The target is the pyocin activator protein PrtN from Alphaproteobacteria, possibly a single domain of it.

Target sequence: MGTQETSDTLWMLMARYRGAATIPLETVCQDHFGGMLVKVFLRKHADGEINLPVIRMTESQKAPRYVHVSDLARYIDKRHREAEKEAR

Starting nanobody, numbered sequentially along the chain: QVQLQESGGGLVQAGGSLRLSCAKSGRTYITVGMGWFRQAPGKEREFVAAINWSRGSTNYADSVKGRFTILRDKGMNTAYLQMNSLEPEDTAVYYCAAIARPPGSDELHVFWGQGTQVTVSS

Every structure and every verdict on binding here comes from computation, not from experiment.

Problem: The first candidate carries G35F in the nanobody's CDR1 and N59T in its CDR2. How does it compare with the starting design?

Solution: It underperforms badly in silico, so the starting design remains the current lead. Gly35 only grazes the target's Trp11, while Asn59 rests against the target's Met12. With both replaced, no reliable complex is predicted. A phenyl ring may not fit where glycine leaves room beside Trp11, though the two replacements cannot be judged separately.

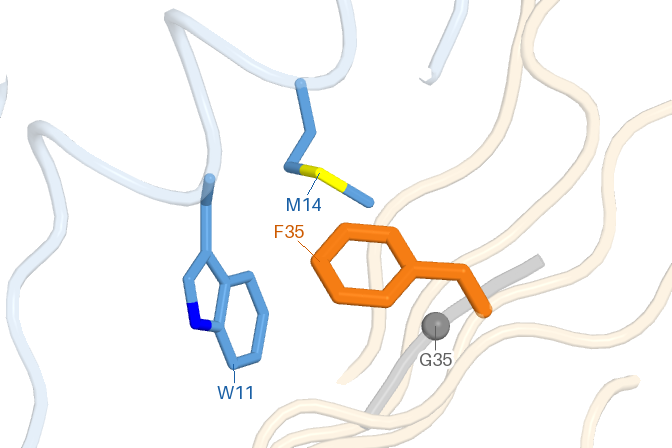
G35F near the target's Trp11 and Met14, with the old side chain in gray, the new one in orange and target residues in blue. Dashes in these pictures mark polar contacts in a single prediction; the text goes by what most predictions agree on, which may be fewer bonds.

Problem: What follows from G33L in CDR1 together with A50M in CDR2?

Solution: The pair is expected to hurt severely and is dropped. In the current lead, Gly33 skims the target's Trp11 and Ala50 lies against it, whereas the candidate has no trustworthy binding pose. Both replacements add bulk around the same indole ring, so crowding is a plausible cause.

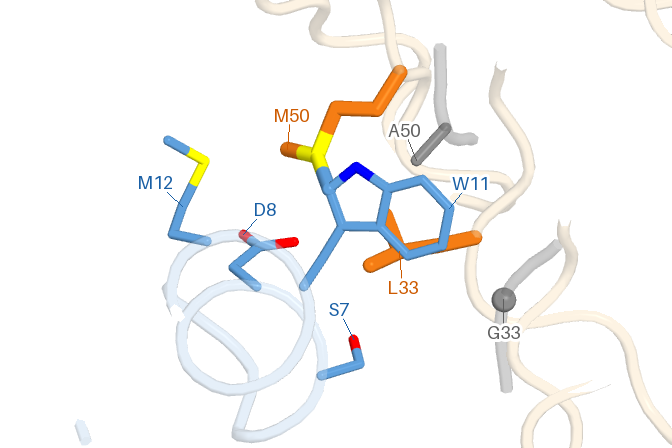
G33L and A50M with the target's Ser7, Asp8, Trp11 and Met12.

Problem: How does the design respond to G33R and M34K, neighbours in CDR1?

Solution: It falls far behind the current lead in silico, and neither replacement is kept. Gly33 and Met34 both make marginal contact with the target's Trp11, and the candidate cannot be placed on the target with confidence. Arginine may be too long for this space. Position 34 also usually faces a nanobody's core, where lysine could disturb the fold.

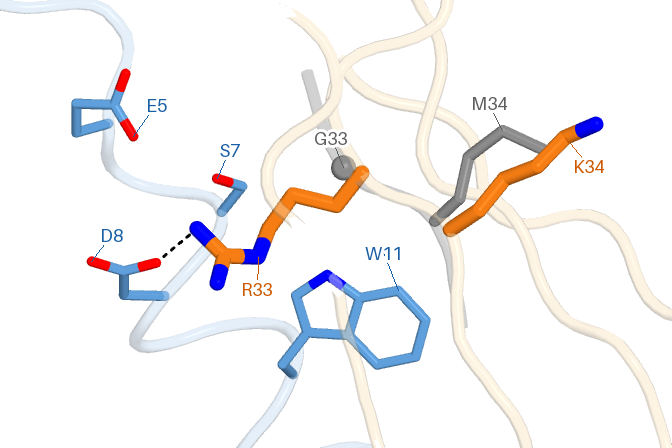
G33R and M34K with the target's Glu5, Ser7, Asp8 and Trp11.

Problem: What does G33D do by itself?

Solution: It is expected to hurt, so glycine stays. Asp33 goes beyond glycine's faint contact, pressing on the target's Trp11 and hydrogen bonding to its Ser7, and the binder's Phe47 also reaches Trp11. However, the new carboxylate sits near the target's negatively charged Asp8. The binder's Asn52 loses its hydrogen bond to Asp8, Ser54 loses its bond to the target's Gln4, and Phe37 leaves the target's Arg18. Repulsion and these losses probably outweigh the gains.

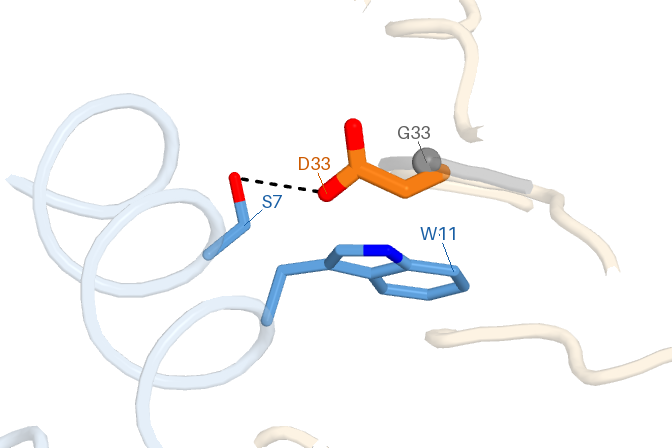
G33D beside the target's Ser7 and Trp11.

Problem: E107D and L108I are conservative replacements in CDR3. What is their effect?

Solution: The candidate underperforms in silico and is set aside. Asp107, like the glutamate before it, only brushes the target's Arg74. Leu108 lies across the target's Thr6, Ser7 and Leu10, with a backbone hydrogen bond to its Ser70. Ile108 retains only Thr6 and Leu10. Branching closer to the backbone may suit this helical surface less well, although Asp107 could contribute to the result.

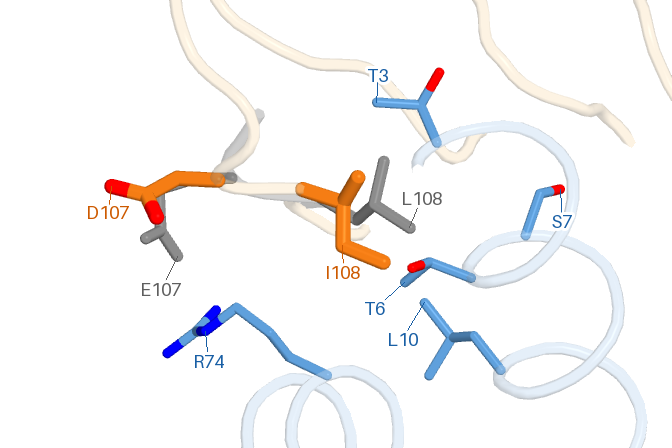
L108I and E107D with the target's Thr3, Thr6, Ser7, Leu10 and Arg74.

Problem: A candidate combines T31I in CDR1 with I99V, E107R and L108G in CDR3. How does it fare?

Solution: This set is expected to hurt, and the current lead stands. Position 31 has no lasting target contact in either form. Val99 keeps isoleucine's contacts with the target's Leu10 and Trp11 and adds Ser7. Arg107 brings a positive charge close to the target's Arg74, while Gly108 gives up leucine's close fit and Ser70 bond for glancing contacts. The binder's Ser54 also loses its hydrogen bond to Gln4. The repulsion and the missing leucine are the likeliest causes.

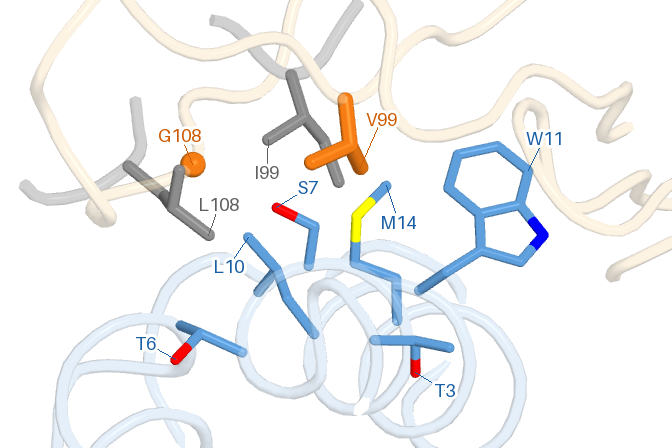
L108G and I99V with the target's Thr3, Thr6, Ser7, Leu10, Trp11 and Met14.

Problem: What happens with G33N and G35R in CDR1, plus I99F and L108E in CDR3?

Solution: The candidate underperforms by a wide margin in silico and is discarded. No dependable pose emerges. Gly33, Gly35 and Ile99 all border the target's Trp11 and all become larger, while Leu108, which covers the target's Leu10, becomes charged. Any of these replacements could be responsible.

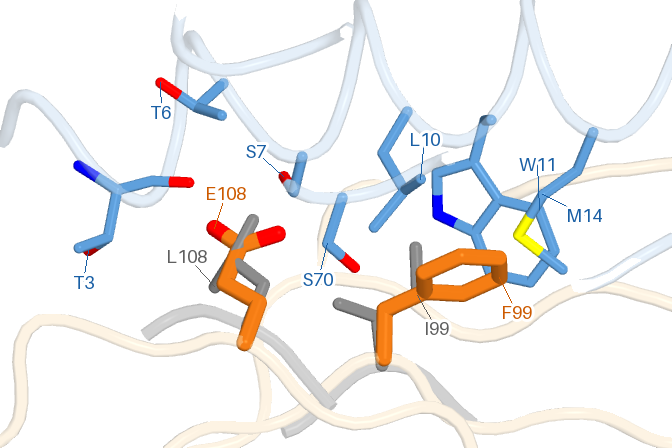
L108E and I99F, overlaid on the earlier design's pose, near the target's Ser7, Leu10, Trp11 and Ser70.

Problem: How does V32L in CDR1, paired with P102L in CDR3, compare with the current lead?

Solution: It outperforms the lead in silico, and both replacements carry forward. Val32 touches only the target's Ser7. The longer Leu32 also reaches the target's Thr3 and Gln4, and its backbone hydrogen bonds to Gln4. The binder's Arg101 gains a hydrogen bond to Thr3. Position 102 makes no persistent contact before or after, so better coverage of the helix by Leu32 is the natural inference, though Leu102 might reshape CDR3.

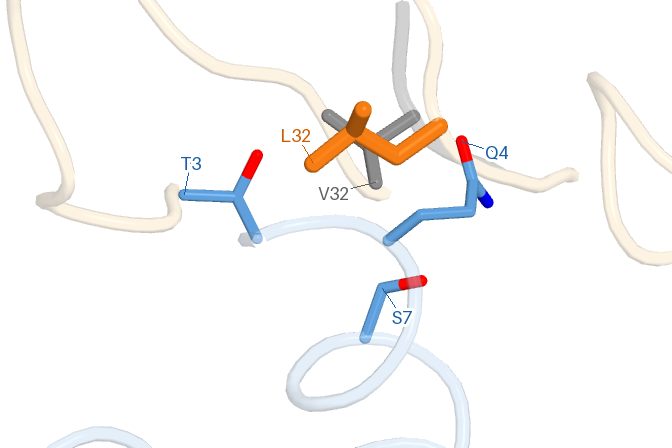
V32L with the target's Thr3, Gln4 and Ser7.

Problem: What is the effect of G35W alone in CDR1?

Solution: It is expected to hurt greatly, and Gly35 is retained. Glycine's light contact with the target's Trp11 gives way to a complex that cannot be modelled reliably. Here position 35 is isolated, and the result agrees with the candidates carrying phenylalanine or arginine there. The target's indole probably needs the space that glycine leaves open.

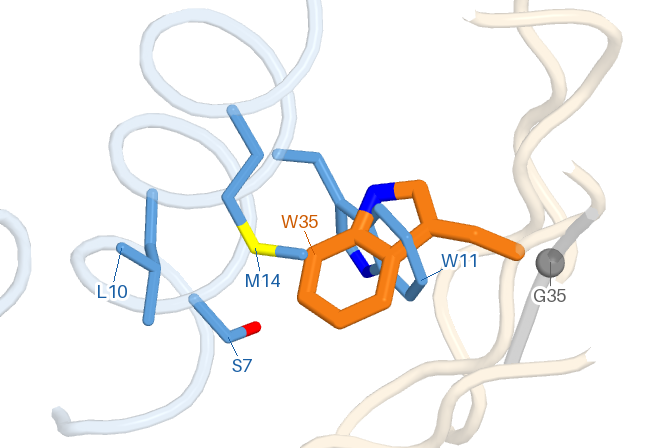
G35W, overlaid on the earlier design's pose, near the target's Ser7, Leu10, Trp11 and Met14.

Problem: What comes of N52L in CDR2 and A97Q at the base of CDR3?

Solution: Together they underperform heavily in silico and are not adopted. In the current lead, Asn52 hydrogen bonds to the target's Gln4 and Asp8, and Ala97 nestles against its Trp11. The candidate yields no credible pose. Leucine's side chain cannot form those bonds, and glutamine may crowd the indole, so either could explain the result.

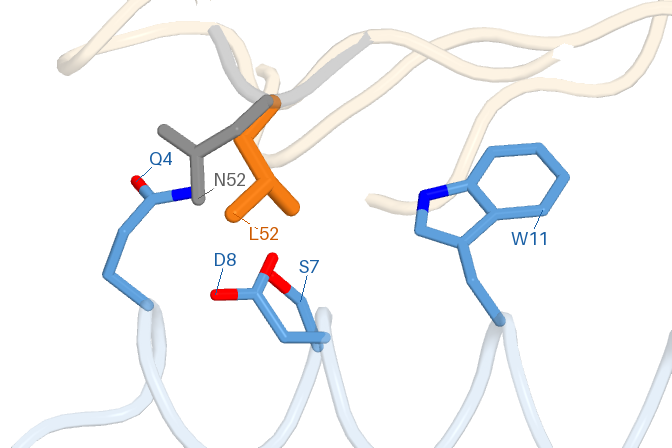
N52L, overlaid on the earlier design's pose, near the target's Gln4, Ser7, Asp8 and Trp11.

Problem: V110I adds one carbon to a CDR3 side chain. What does that do?

Solution: It is expected to make little difference, so valine stays. Ile110 keeps valine's contact with the target's Met14 and extends to its Leu10. The binder's Ile99 also reaches Met14, and Arg45 makes a backbone hydrogen bond to the target's Arg18. This greasy patch seems to accept either side chain, and the contacts do not explain why the additions bring no gain.

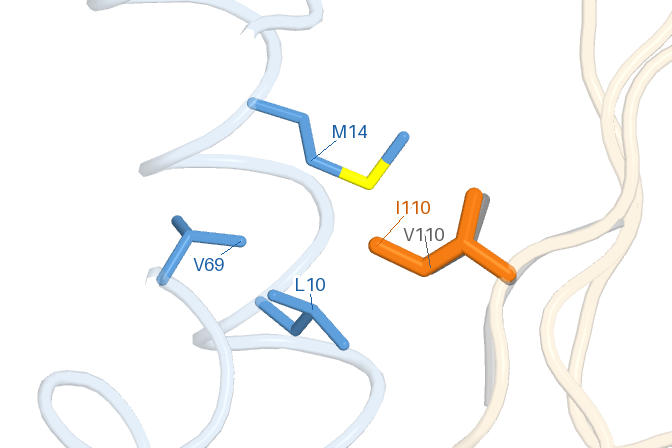
V110I with the target's Leu10, Met14 and Val69.

Problem: How does S54G in CDR2 affect the design?

Solution: The candidate runs about level with the current lead in silico and does not displace it. Ser54 leans on the target's Gln4, which Gly54 scarcely reaches. That side-chain contact appears dispensable.

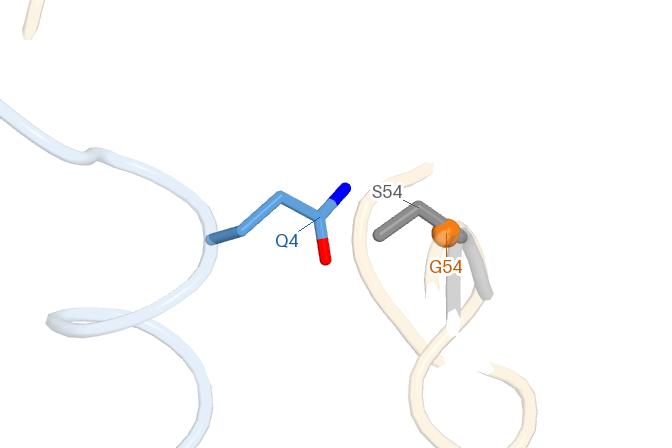
S54G beside the target's Gln4.

Problem: What does E107Y in CDR3 do?

Solution: It is expected to help, and this candidate becomes the current lead. Glu107 has only a fleeting contact with the target's Arg74, whereas Tyr107 settles against the target's Ser70. The ring presumably offers useful contact surface where the charge was contributing little.

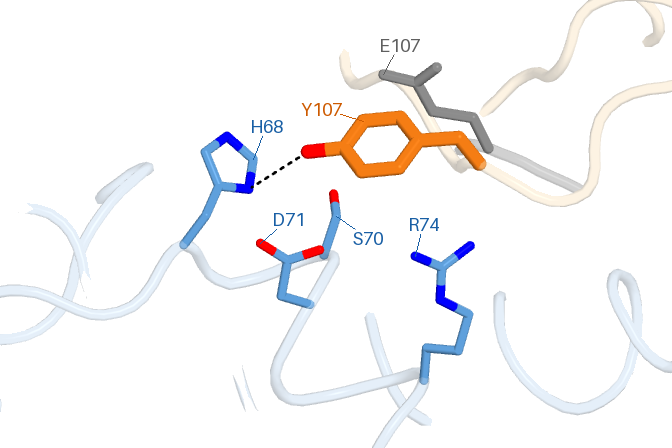
E107Y with the target's His68, Ser70, Asp71 and Arg74.

Problem: How do L32M in CDR1 and L108T in CDR3 perform together?

Solution: They underperform in silico, so both leucines stay. Met32 holds on to the target's Thr3 but loses Gln4 and Ser7. Thr108 keeps the target's Leu10 and the backbone bond to Ser70, but loses Thr3, Thr6 and Ser7. The binder's Ser54 also leaves Gln4. New contacts from its Ile99 to Ser7 and Tyr107 to Arg74 apparently cannot offset this thinner coverage of the target's first helix.

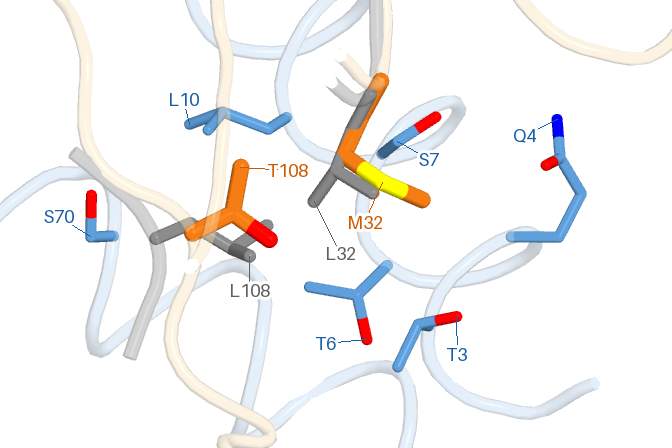
L108T and L32M with the target's Thr3, Gln4, Thr6, Ser7, Leu10 and Ser70.

Problem: What results from S54R in CDR2 with G104P in CDR3?

Solution: The pair is expected neither to help nor to hurt appreciably, and the current lead is unchanged. Arg54 rests on the target's Gln4 as serine does, and position 104 stays out of steady contact. The binder's Asn52 gains packing against Gln4, and Asp106 against the target's Thr3, without evident benefit. Position 54 seems tolerant of both size and charge.

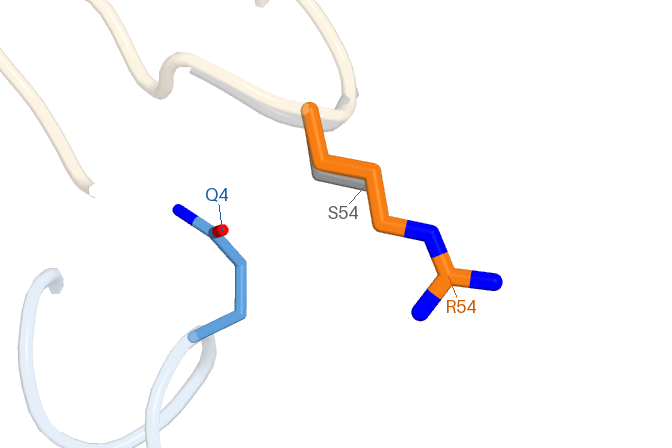
S54R beside the target's Gln4.

Problem: A candidate joins S54I and N59W in CDR2 with I99T and Y107T in CDR3. How does it compare?

Solution: It outperforms the current lead in silico, and all four replacements carry forward. Ile54 maintains contact with the target's Gln4. Trp59 lies against the target's Met12, which Asn59 no longer contacts steadily in the outgoing lead. Thr99 preserves isoleucine's packing with the target's Leu10 and Trp11 while adding hydrogen bonds to Ser7 and Trp11. Thr107 gives up tyrosine's Ser70 contact and merely skirts the target's Arg74.

Elsewhere, the binder's Phe47 gains contact with Trp11 and Asn52 with Gln4. Its Phe37 leaves the target's Ala15, Asp106 loses its salt bridge to Arg74, and Leu108 loses its backbone bond to Ser70. Thr99's hydroxyl and Trp59's broad ring plausibly outweigh these losses, but no replacement can be credited individually.

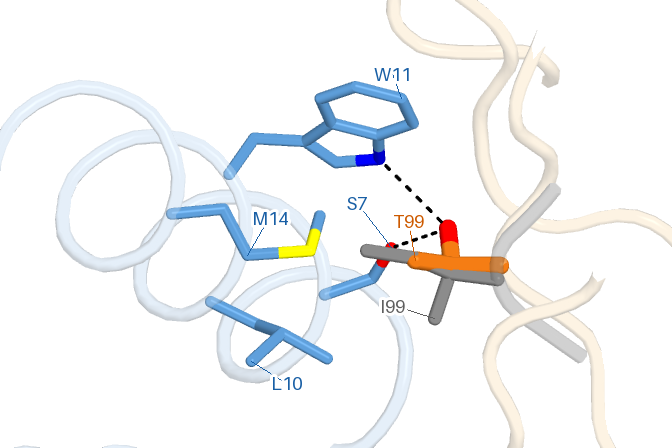
I99T with the target's Ser7, Leu10, Trp11 and Met14.

Problem: What is the effect of D106P in CDR3?

Solution: The candidate roughly matches the current lead in silico, and aspartate is kept. Asp106 sits against the target's Thr3, which Pro106 hardly meets, and the binder's Asn52 loses its packing against Gln4. With the Arg74 salt bridge already absent, the aspartate probably has little left to contribute.

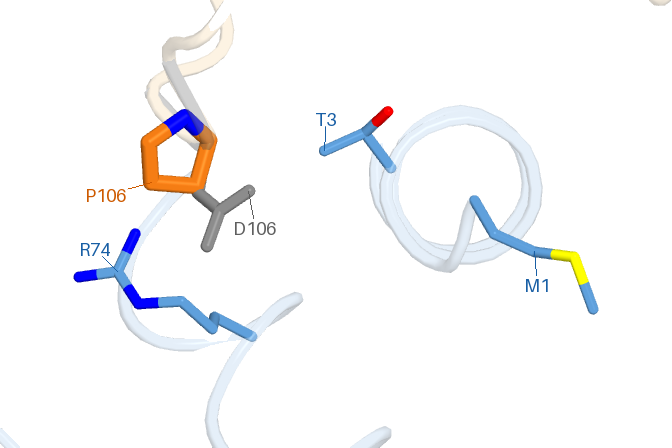
D106P with the target's Met1, Thr3 and Arg74.

The best design overall carries V32L, S54I, N59W, I99T, P102L and E107T relative to the start. It far outperforms the starting design in silico, and its interface is predicted with confidence.

Final sequence: QVQLQESGGGLVQAGGSLRLSCAKSGRTYITLGMGWFRQAPGKEREFVAAINWIRGSTWYADSVKGRFTILRDKGMNTAYLQMNSLEPEDTAVYYCAATARLPGSDTLHVFWGQGTQVTVSS

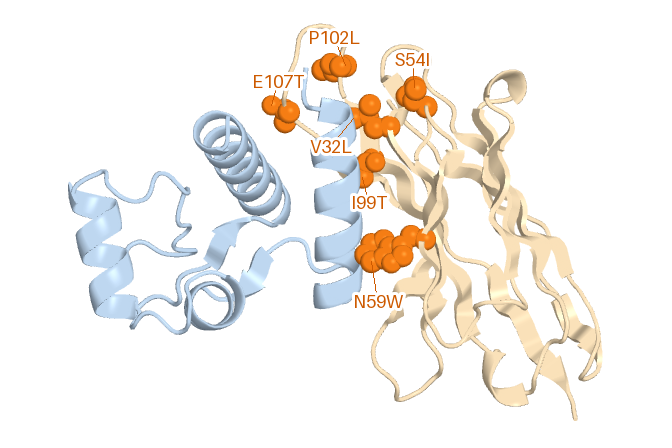
The whole final complex, with the target in pale blue, the binder in pale orange and side chains that differ from the start as orange spheres.

The predictions favor a binder that follows the target's first helix and leaves room for its Trp11. That means glycine at binder positions 33 and 35, alanine at 50 and 97, and the aromatic Phe37 and Phe47 alongside. Threonine at 99 supplies both packing and hydrogen bonds there. Leucines at 32 and 108 cover the target's Gln4, Thr6, Ser7 and Leu10, while the binder's polar Asn52 bonds to Gln4 and Asp8, and its Arg101 to Thr3. Farther along, the binder's Trp59 covers the target's Met12, valine or isoleucine at 110 meets Met14, and framework residues Glu44 and Arg45 hold the target's Arg18 through a salt bridge and a backbone hydrogen bond.

Binder position 54 appears permissive, as does 106 in the final design, and the favored designs have an uncharged residue at 107. The predictions argue against bulk in the space around the target's Trp11, negative charge near its Asp8 and, less certainly, positive charge near its Arg74 or the loss of the binder's Leu108.